# Nanobody substitutions against an Aquimarina TonB C-terminal domain

The surface this nanobody covers is a mix of helix, strand and loop, with acidic side chains set among aromatic and aliphatic ones. It belongs to a TonB C-terminal domain-containing protein from Aquimarina. All structures and binding outcomes here are computed, and none has been measured.

Target sequence: MQKTFLFTIVCVIINFTGNSQVHEEQEILLIKPTKKEQVYNNDMVDEKAIFKGGDSKLFKFYKNNSKFKIKDFEIPNKSTYFKLYIDCDGNVYSHKIIKSISVNHDKEVEKLVSLMPKWKPAKNNNKLVKVVLIDYITFQ

Starting nanobody: QVQLQESGGGLVQAGGSLRLSCAASGSLSSRNQMTWYRQAPGKQREWVATMNFMYKTYYASSVEGRFTLSRDNAKNTVYLQMNSLKPEDTAVYYCNLTYKLVEYWGQGTQVTVSS

Backbone model:
């Protein structure tokens, strides 16, 4: 018997050595803190996610690992623009091409993103958060 | 919101010099790049010079050696020093600030080089 749950579990119940009470019940819902899925704009957080060593090291990473020549300044009609999604551990876990100049360059961006090391993760209100940012690569 | 203000244009004789200024309000961070373009009557706008986010400078071949970019960080201003001006440098010069798809343009300043 027991405890029938309108709720599912957490060990919320009864018994513990503390005397905190989380309950009732009635309807005890299993409340999961659904803060996820929330991805912040990296430009709006208290501490931004950054590639370790900053933007110059990020450019050097692209330059050293790209099979295409790249420039260190933005030329819009020769640039592939993409979003990077960085999790609370600093992993780049997804990307999205926003503006393409060719399929081959898009595939190169995908490869470069897959090779990225961990970034310094972002923080907001003293908590690690997931972020999205926009970057670009200017191909020759 | 960023606003760009160009100044320093005018009339000058061939062989002379002018210094253009582009002052940015607000967000001229180390991550932005500043670019000068020019457009002569009846022609397409052409790229002149860029200072990238690491302050490296690049020039179109038609102006290299004659034009020099510099920056005053305290004033958030980039300068284009134009020396040995030729009549074909006559154009409206535009300042552009770019950061990852976001662009701002100044209103342009006229440079006229008389022969």
């Amino acid at each position: 018997m027991q405890k029938t749950f309108l709720f599912t579990i957490v060990c919320v119940i009864i018994n513990f050595t503390g005397n905190s009470q989380v309950h009732e019940e009635q309807e005890i819902l299993l409340i999961k803190p659904t803060k996820k899925e929330q991805v912040y704009n990296n430009d709006m957080v208290d501490e931004k996610a950054i590639f370790k060593g900053g933007d110059s090291k990020l450019f050097k990473f692209y330059k050293n690992n790209s099979k295409f020549k790249i420039k260190d300044f933005e030329i819009p009609n020769k640039s592939t623009y993409f979003k990077l999604y960085i999790d609370c551990d600093g992993n780049v876990y997804s990307h999205k091409i926003i503006k393409s100049i060719s399929v081959n360059h898009d595939k190169e961006v995908e490869k470069l993103v897959s090779l990225m090391p961990k970034w310094k993760p972002a923080k907001n209100n003293n908590k690690l958060v997931k972020v999205v940012l926009i970057d670009y690569i200017t191909f020759q | 919101q960023v606003q760009l203000q160009e100044s320093g244009g005018g009339l000058v004789q061939a062989g002379g010099s002018l210094r253009l200024s582009c002052a940015a309000s607000g967000s001229l961070s180390s991550r932005n790049q500043m670019t000068w373009y020019r457009q002569a009557p009846g022609k397409q706008r052409e790229w002149v010079a860029t200072m990238n986010f690491m302050y490296k400078t690049y020039y179109a071949s038609s102006v290299e050696g004659r034009f020099t970019l510099s920056r005053d960080n305290a004033k958030n201003t980039v300068y284009l020093q134009m020396n040995s001006l030729k009549p074909e440098d006559t154009a409206v010069y535009y300042c552009n600030l770019t950061y990852k798809l976001v662009e701002y343009w100044g209103q342009g300043t006229q440079v006229t080089v008389s022969s």

Residues are numbered sequentially along each chain, without an antibody numbering scheme. Each mutant is built on and compared with the baseline, meaning the best design so far.

## 1. N52H

Binder N52, in CDR2, hydrogen-bonds to both the backbone and the side chain of target D72 and rests against F73. With histidine here, predicted binding is weaker. The model cannot place the complex confidently, so there are no new contacts to read. A ring may be too bulky for the spot where the small amide fits.

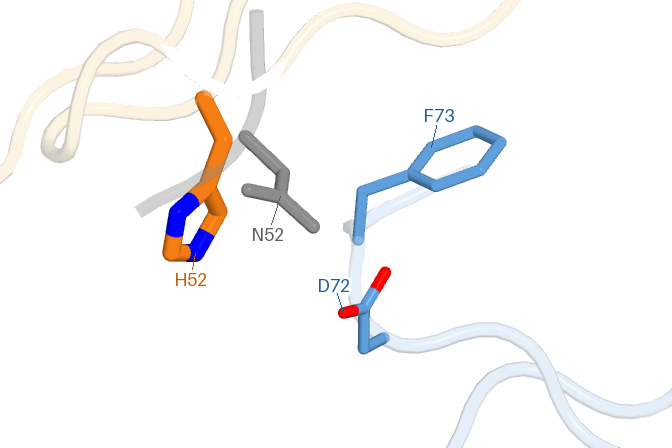
N52H beside target D72 and F73, with the old side chain in gray, the new one in orange and target residues in blue. Each close-up shows one of several predicted models, with close polar atoms joined by dashes; some don't hold up in repeat predictions, and the text doesn't count them.

## 2. T98L + L101V

In CDR3, T98 lies against target E74, while L101 touches Y81 and makes a backbone hydrogen bond to E74. The pair comes out behind in the prediction, with no reliable pose. Leucine may be a poor neighbor for the glutamate, or valine may fall short of Y81, but the two effects can't be separated.

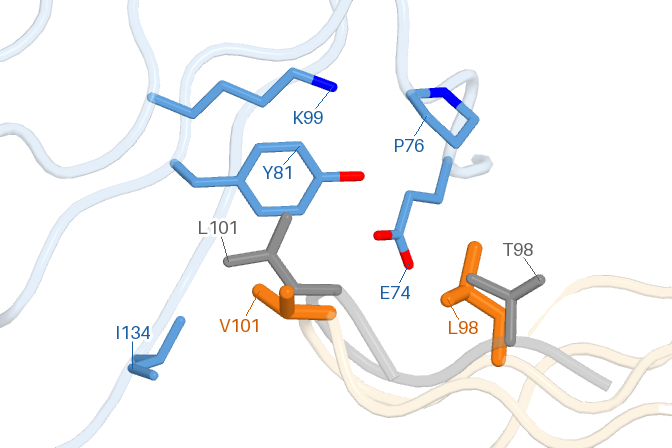
T98L + L101V with target E74, P76, Y81, K99 and I134.

## 3. N52D

This substitution turns the amide that bonds to target D72 into a carboxylate of similar size. Predicted affinity is far lower, and the binding geometry becomes uncertain. Aspartate cannot donate a side-chain hydrogen bond and would put a negative charge next to D72, both plausible penalties.

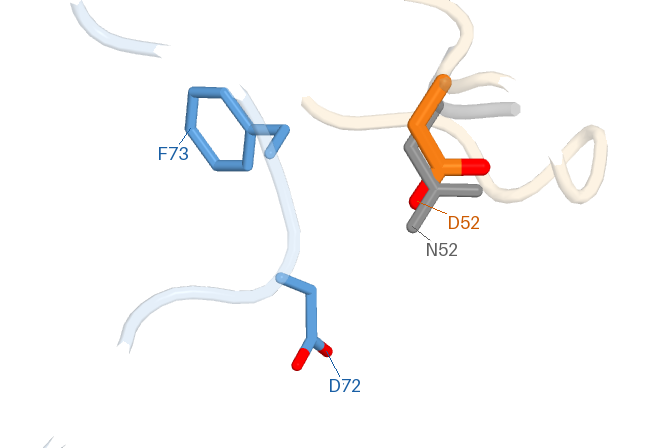
N52D next to target D72 and F73.

## 4. L101N

Binder L101, the leucine against target Y81, becomes a polar residue. The modelled interaction gets weaker, and no dependable pose emerges. Asparagine keeps the backbone groups that could bond to E74, so the likelier loss is hydrophobic contact with Y81.

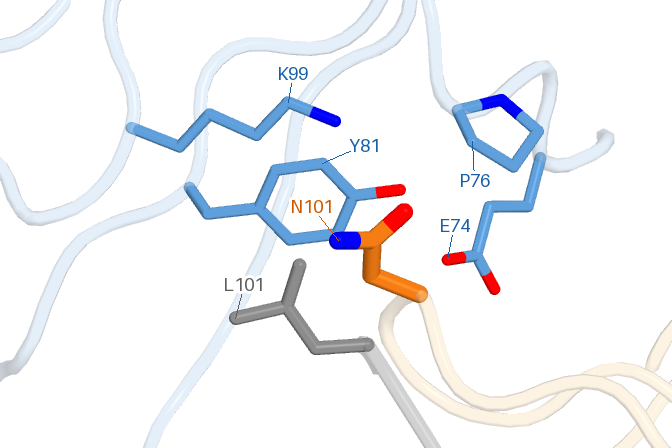
L101N with target E74, P76, Y81 and K99.

## 5. Y58K + T98R

Binder Y58 hydrogen-bonds to target D72 and leans on F73, and T98 touches E74. Predicted binding is stronger, so this mutant becomes the baseline.

K58 keeps the F73 contact but gives up the hydrogen bond and sits near a like charge, target K71. R98 reaches both E74 and P76. Elsewhere, binder S30 gains a hydrogen bond to D55, and R31 trades its D55 salt bridge for one with D135 plus a bond to the Y136 backbone. L101 loses its backbone bond to E74. Extra positive charge probably suits this acidic surface, though neither substitution can take the credit alone.

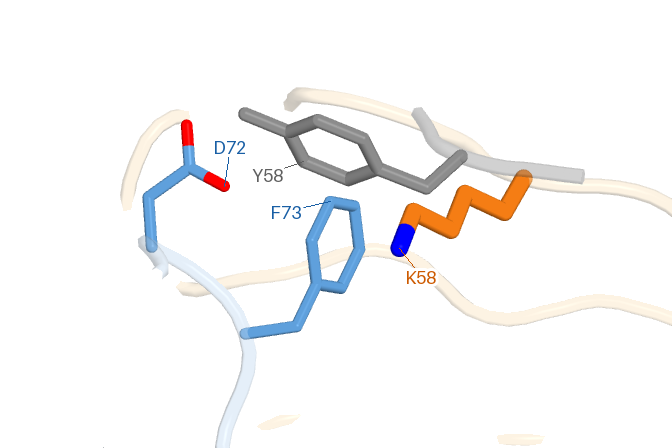
Y58K alongside target D72 and F73.

## 6. Y55F

Binder Y55, in CDR2, has no lasting contact with the target. Removing its hydroxyl leaves predicted affinity about the same. F55 makes no steady contact either, which fits the lack of effect, and the baseline keeps tyrosine.

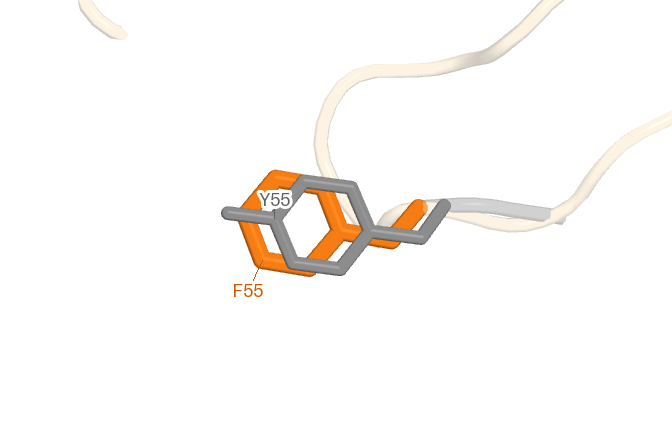
Y55F, with no target residue close enough to draw.

## 7. Q33R

In CDR1, Q33 lies against target E74 and hydrogen-bonds to its backbone. The arginine mutant comes out far behind in the prediction and has no trustworthy pose. Pairing arginine with glutamate looks attractive, but the backbone bond probably depends on glutamine's length and shape.

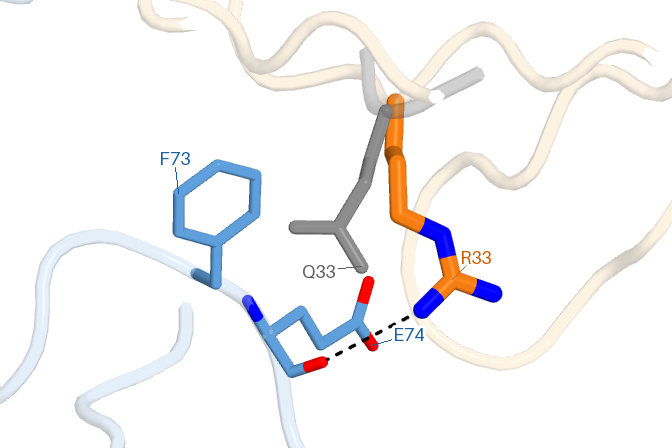
Q33R near target F73 and E74.

## 8. N52D

Aspartate now goes into the baseline carrying K58 and R98, where N52 bonds to the target D72 backbone and touches F73. Once more the modelled interaction gets much weaker, with no clear placement. The added positive charge evidently does not compensate for replacing the amide with an acid.

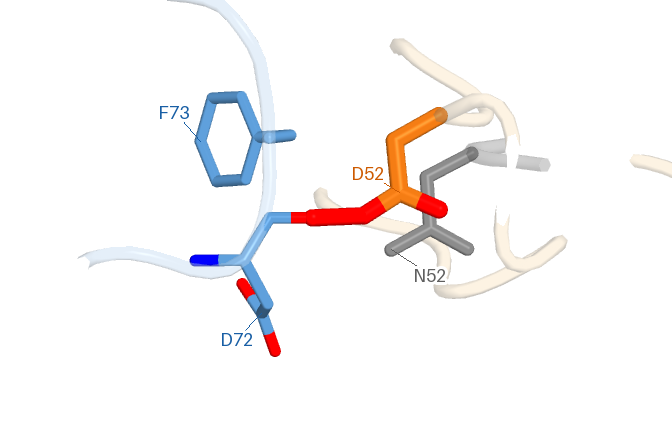
N52D with target D72 and F73.

## 9. S30K

Binder S30, in CDR1, hydrogen-bonds to target D55. With lysine, predicted binding is essentially unchanged, and serine stays. K30 finds no steady partner, and R31 loses its bond to the Y136 backbone. Both hydrogen bonds appear dispensable, and a nearby aspartate clearly doesn't guarantee a salt bridge.

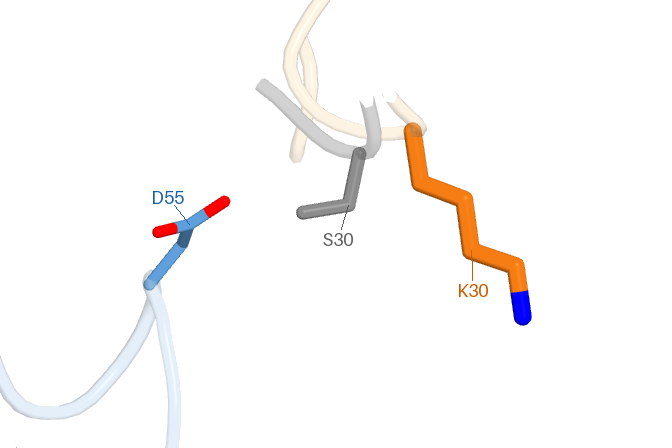
S30K near target D55.

## 10. T57V + R98S

Binder T57 only grazes target F73, whereas R98 lies along E74 and P76. Together these substitutions give lower predicted affinity. V57 grazes F73 just as before, but S98 has no steady contact. That suggests the loss of arginine's reach and charge is responsible, although valine may contribute.

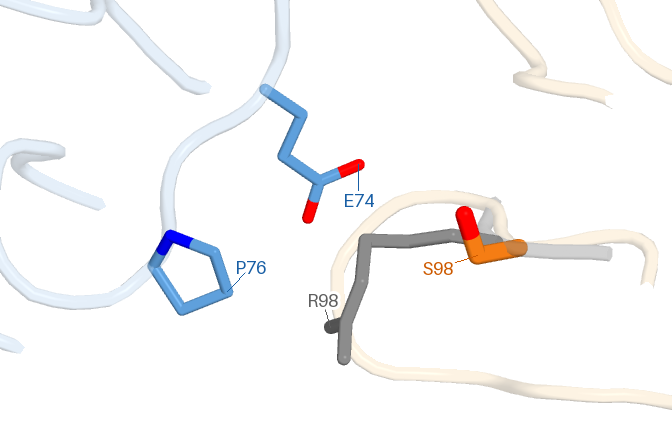
R98S with target E74 and P76.

## 11. N52T

Threonine, which is neutral and polar, replaces the asparagine at the target D72 backbone and F73. Predicted binding is far weaker, and the pose is unresolved. Histidine, aspartate and threonine have now all lost ground here, so charge or bulk alone is not the explanation. The position probably needs the amide's particular hydrogen-bond geometry.

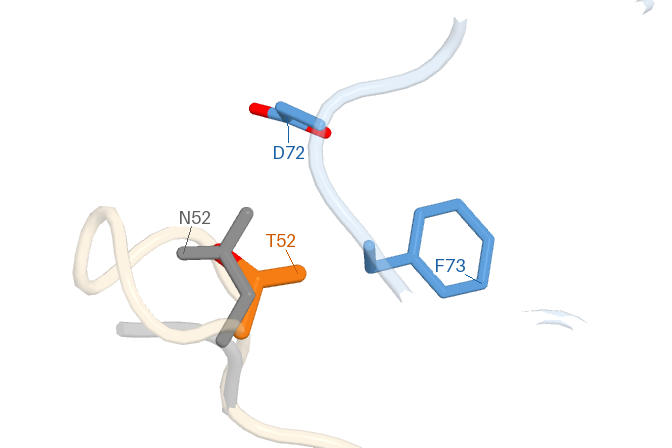
N52T beside target D72 and F73.

## 12. R31K + F53I

Binder R31 touches target D55 and Y136, forms a salt bridge with D135 and bonds to the Y136 backbone. F53, in CDR2, sits against D55 and F59. This combination falls far behind in the prediction.

K31 retains only the D55 contact, I53 just brushes D55 and loses F59, and S30 no longer bonds to D55. This side of the interface seems to loosen, but this mutant alone can't show which substitution is responsible.

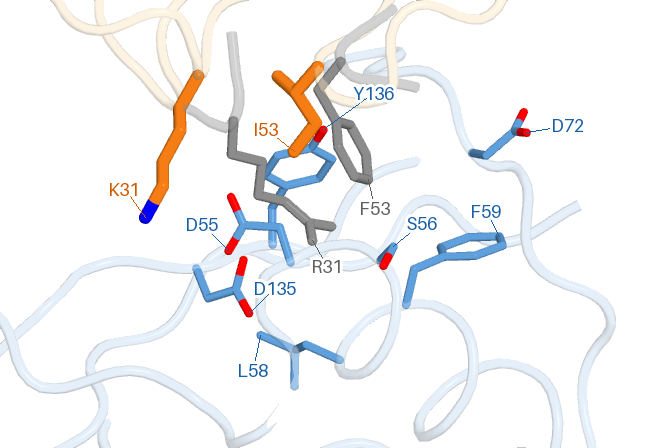
R31K + F53I among target D55, S56, L58, F59, D72, D135 and Y136.

## 13. R31K

Here lysine alone replaces the arginine that contacts target D55, D135 and Y136. The modelled interaction gets stronger, and K31 joins the baseline.

Lysine keeps the D135 salt bridge and still touches D55 and Y136, dropping only the backbone bond. Those contacts don't explain the gain. The result does implicate F53I in the previous mutant, probably because isoleucine cannot replace an aromatic ring against F59.

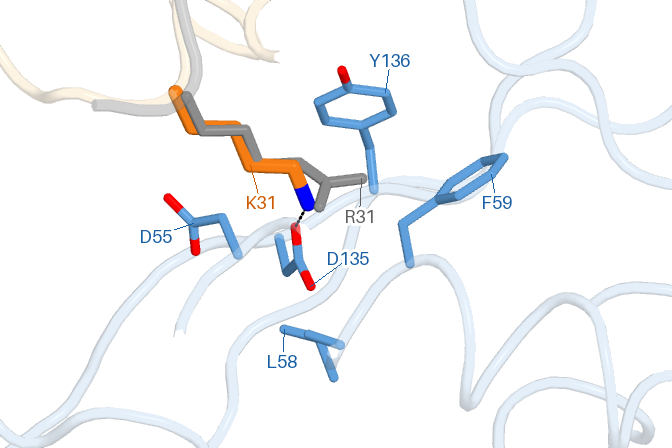
R31K with target D55, L58, F59, D135 and Y136.

## 14. K58Y + K100S

Binder K58 touches target F73. K100, in CDR3, stretches across Y81, I134, D135 and Y136 and bonds to the I134 backbone. Predicted affinity is much lower for this pair.

Y58 regains its hydrogen bond to D72, and R98 forms a salt bridge with E74, but S100 makes only a backbone bond to E74. Binder K56 also loses F73, and Y99 loses a hydrogen bond to target D43. Giving up lysine's broad contact with the strands is the likeliest cost, though the substitution at 58 may share the blame.

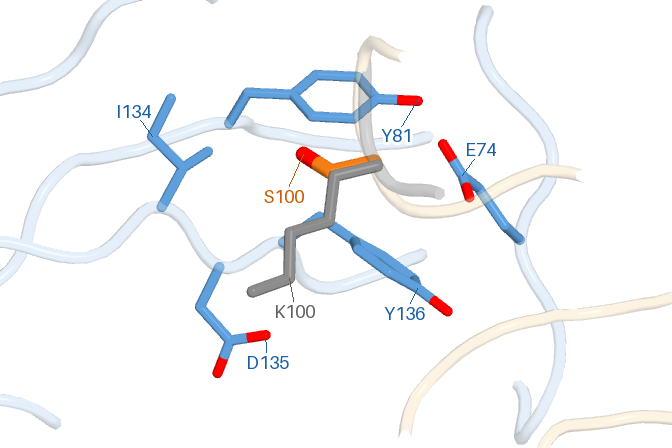
K100S with target E74, Y81, I134, D135 and Y136.

## 15. V102D

Binder V102, in CDR3, has no steady contact with the target. The aspartate mutant comes out ahead in the prediction and becomes the baseline.

D102 has no steady contact either. Binder S29 and S30 now hydrogen-bond to target D43, and S29 touches K48. Meanwhile the bonds from S30 to D55, Y99 to D43 and K100 to the I134 backbone disappear. The effect looks indirect, perhaps a shift in the loops, and the contacts don't establish its cause.

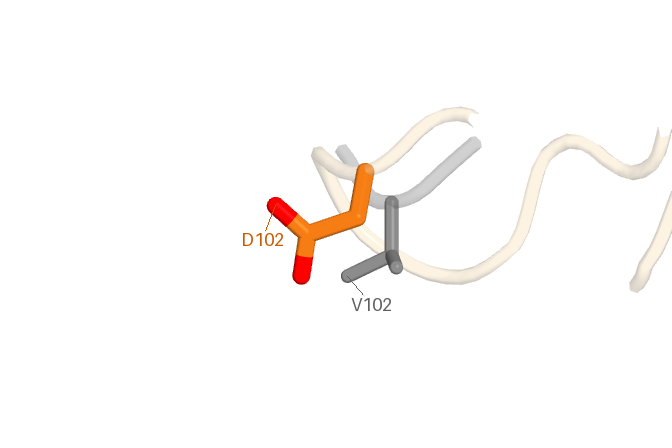
V102D, with no target residue near enough to show.

## What this target wants from a binder

The best design carries R31K + Y58K + T98R + V102D. Its modelled interface is confident, and its predicted binding is far stronger than that of the starting nanobody.

Final nanobody: QVQLQESGGGLVQAGGSLRLSCAASGSLSSKNQMTWYRQAPGKQREWVATMNFMYKTKYASSVEGRFTLSRDNAKNTVYLQMNSLKPEDTAVYYCNLRYKLDEYWGQGTQVTVSS

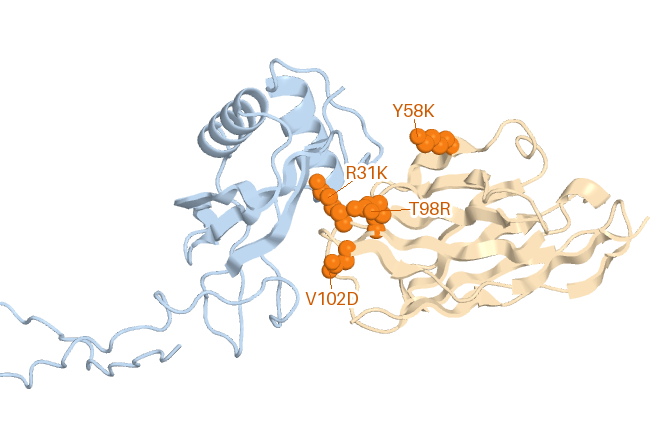
The final complex, with the target in pale blue, the binder in pale orange and side chains that differ from the start as orange spheres.

The predictions favor keeping two amides against the target's D72 to E74 loop: binder N52 at the D72 backbone and Q33 at the E74 backbone. They also favor an aromatic ring at binder 53 against F59, and leucine at 101, which finishes against Y81, I98 and I134.

Around these, the preference is for long basic side chains that can both pack and pair with acids. In the final model, binder K31 pairs with target D135, K56 with D72, R98 with E74 and K100 with D43. The support for R98, K100 and K58 comes from double substitutions, and K56 is untested. Positions 30 and 55 tolerate the changes tried, and aspartate is favored at 102 without a direct partner.

The predictions argue against replacing either amide, removing the ring at 53, making 101 polar or shortening 98 and 100 to serine. Positive charge is not a general fix on this acidic surface, since it brings no predicted gain at 30 and a large predicted loss at 33.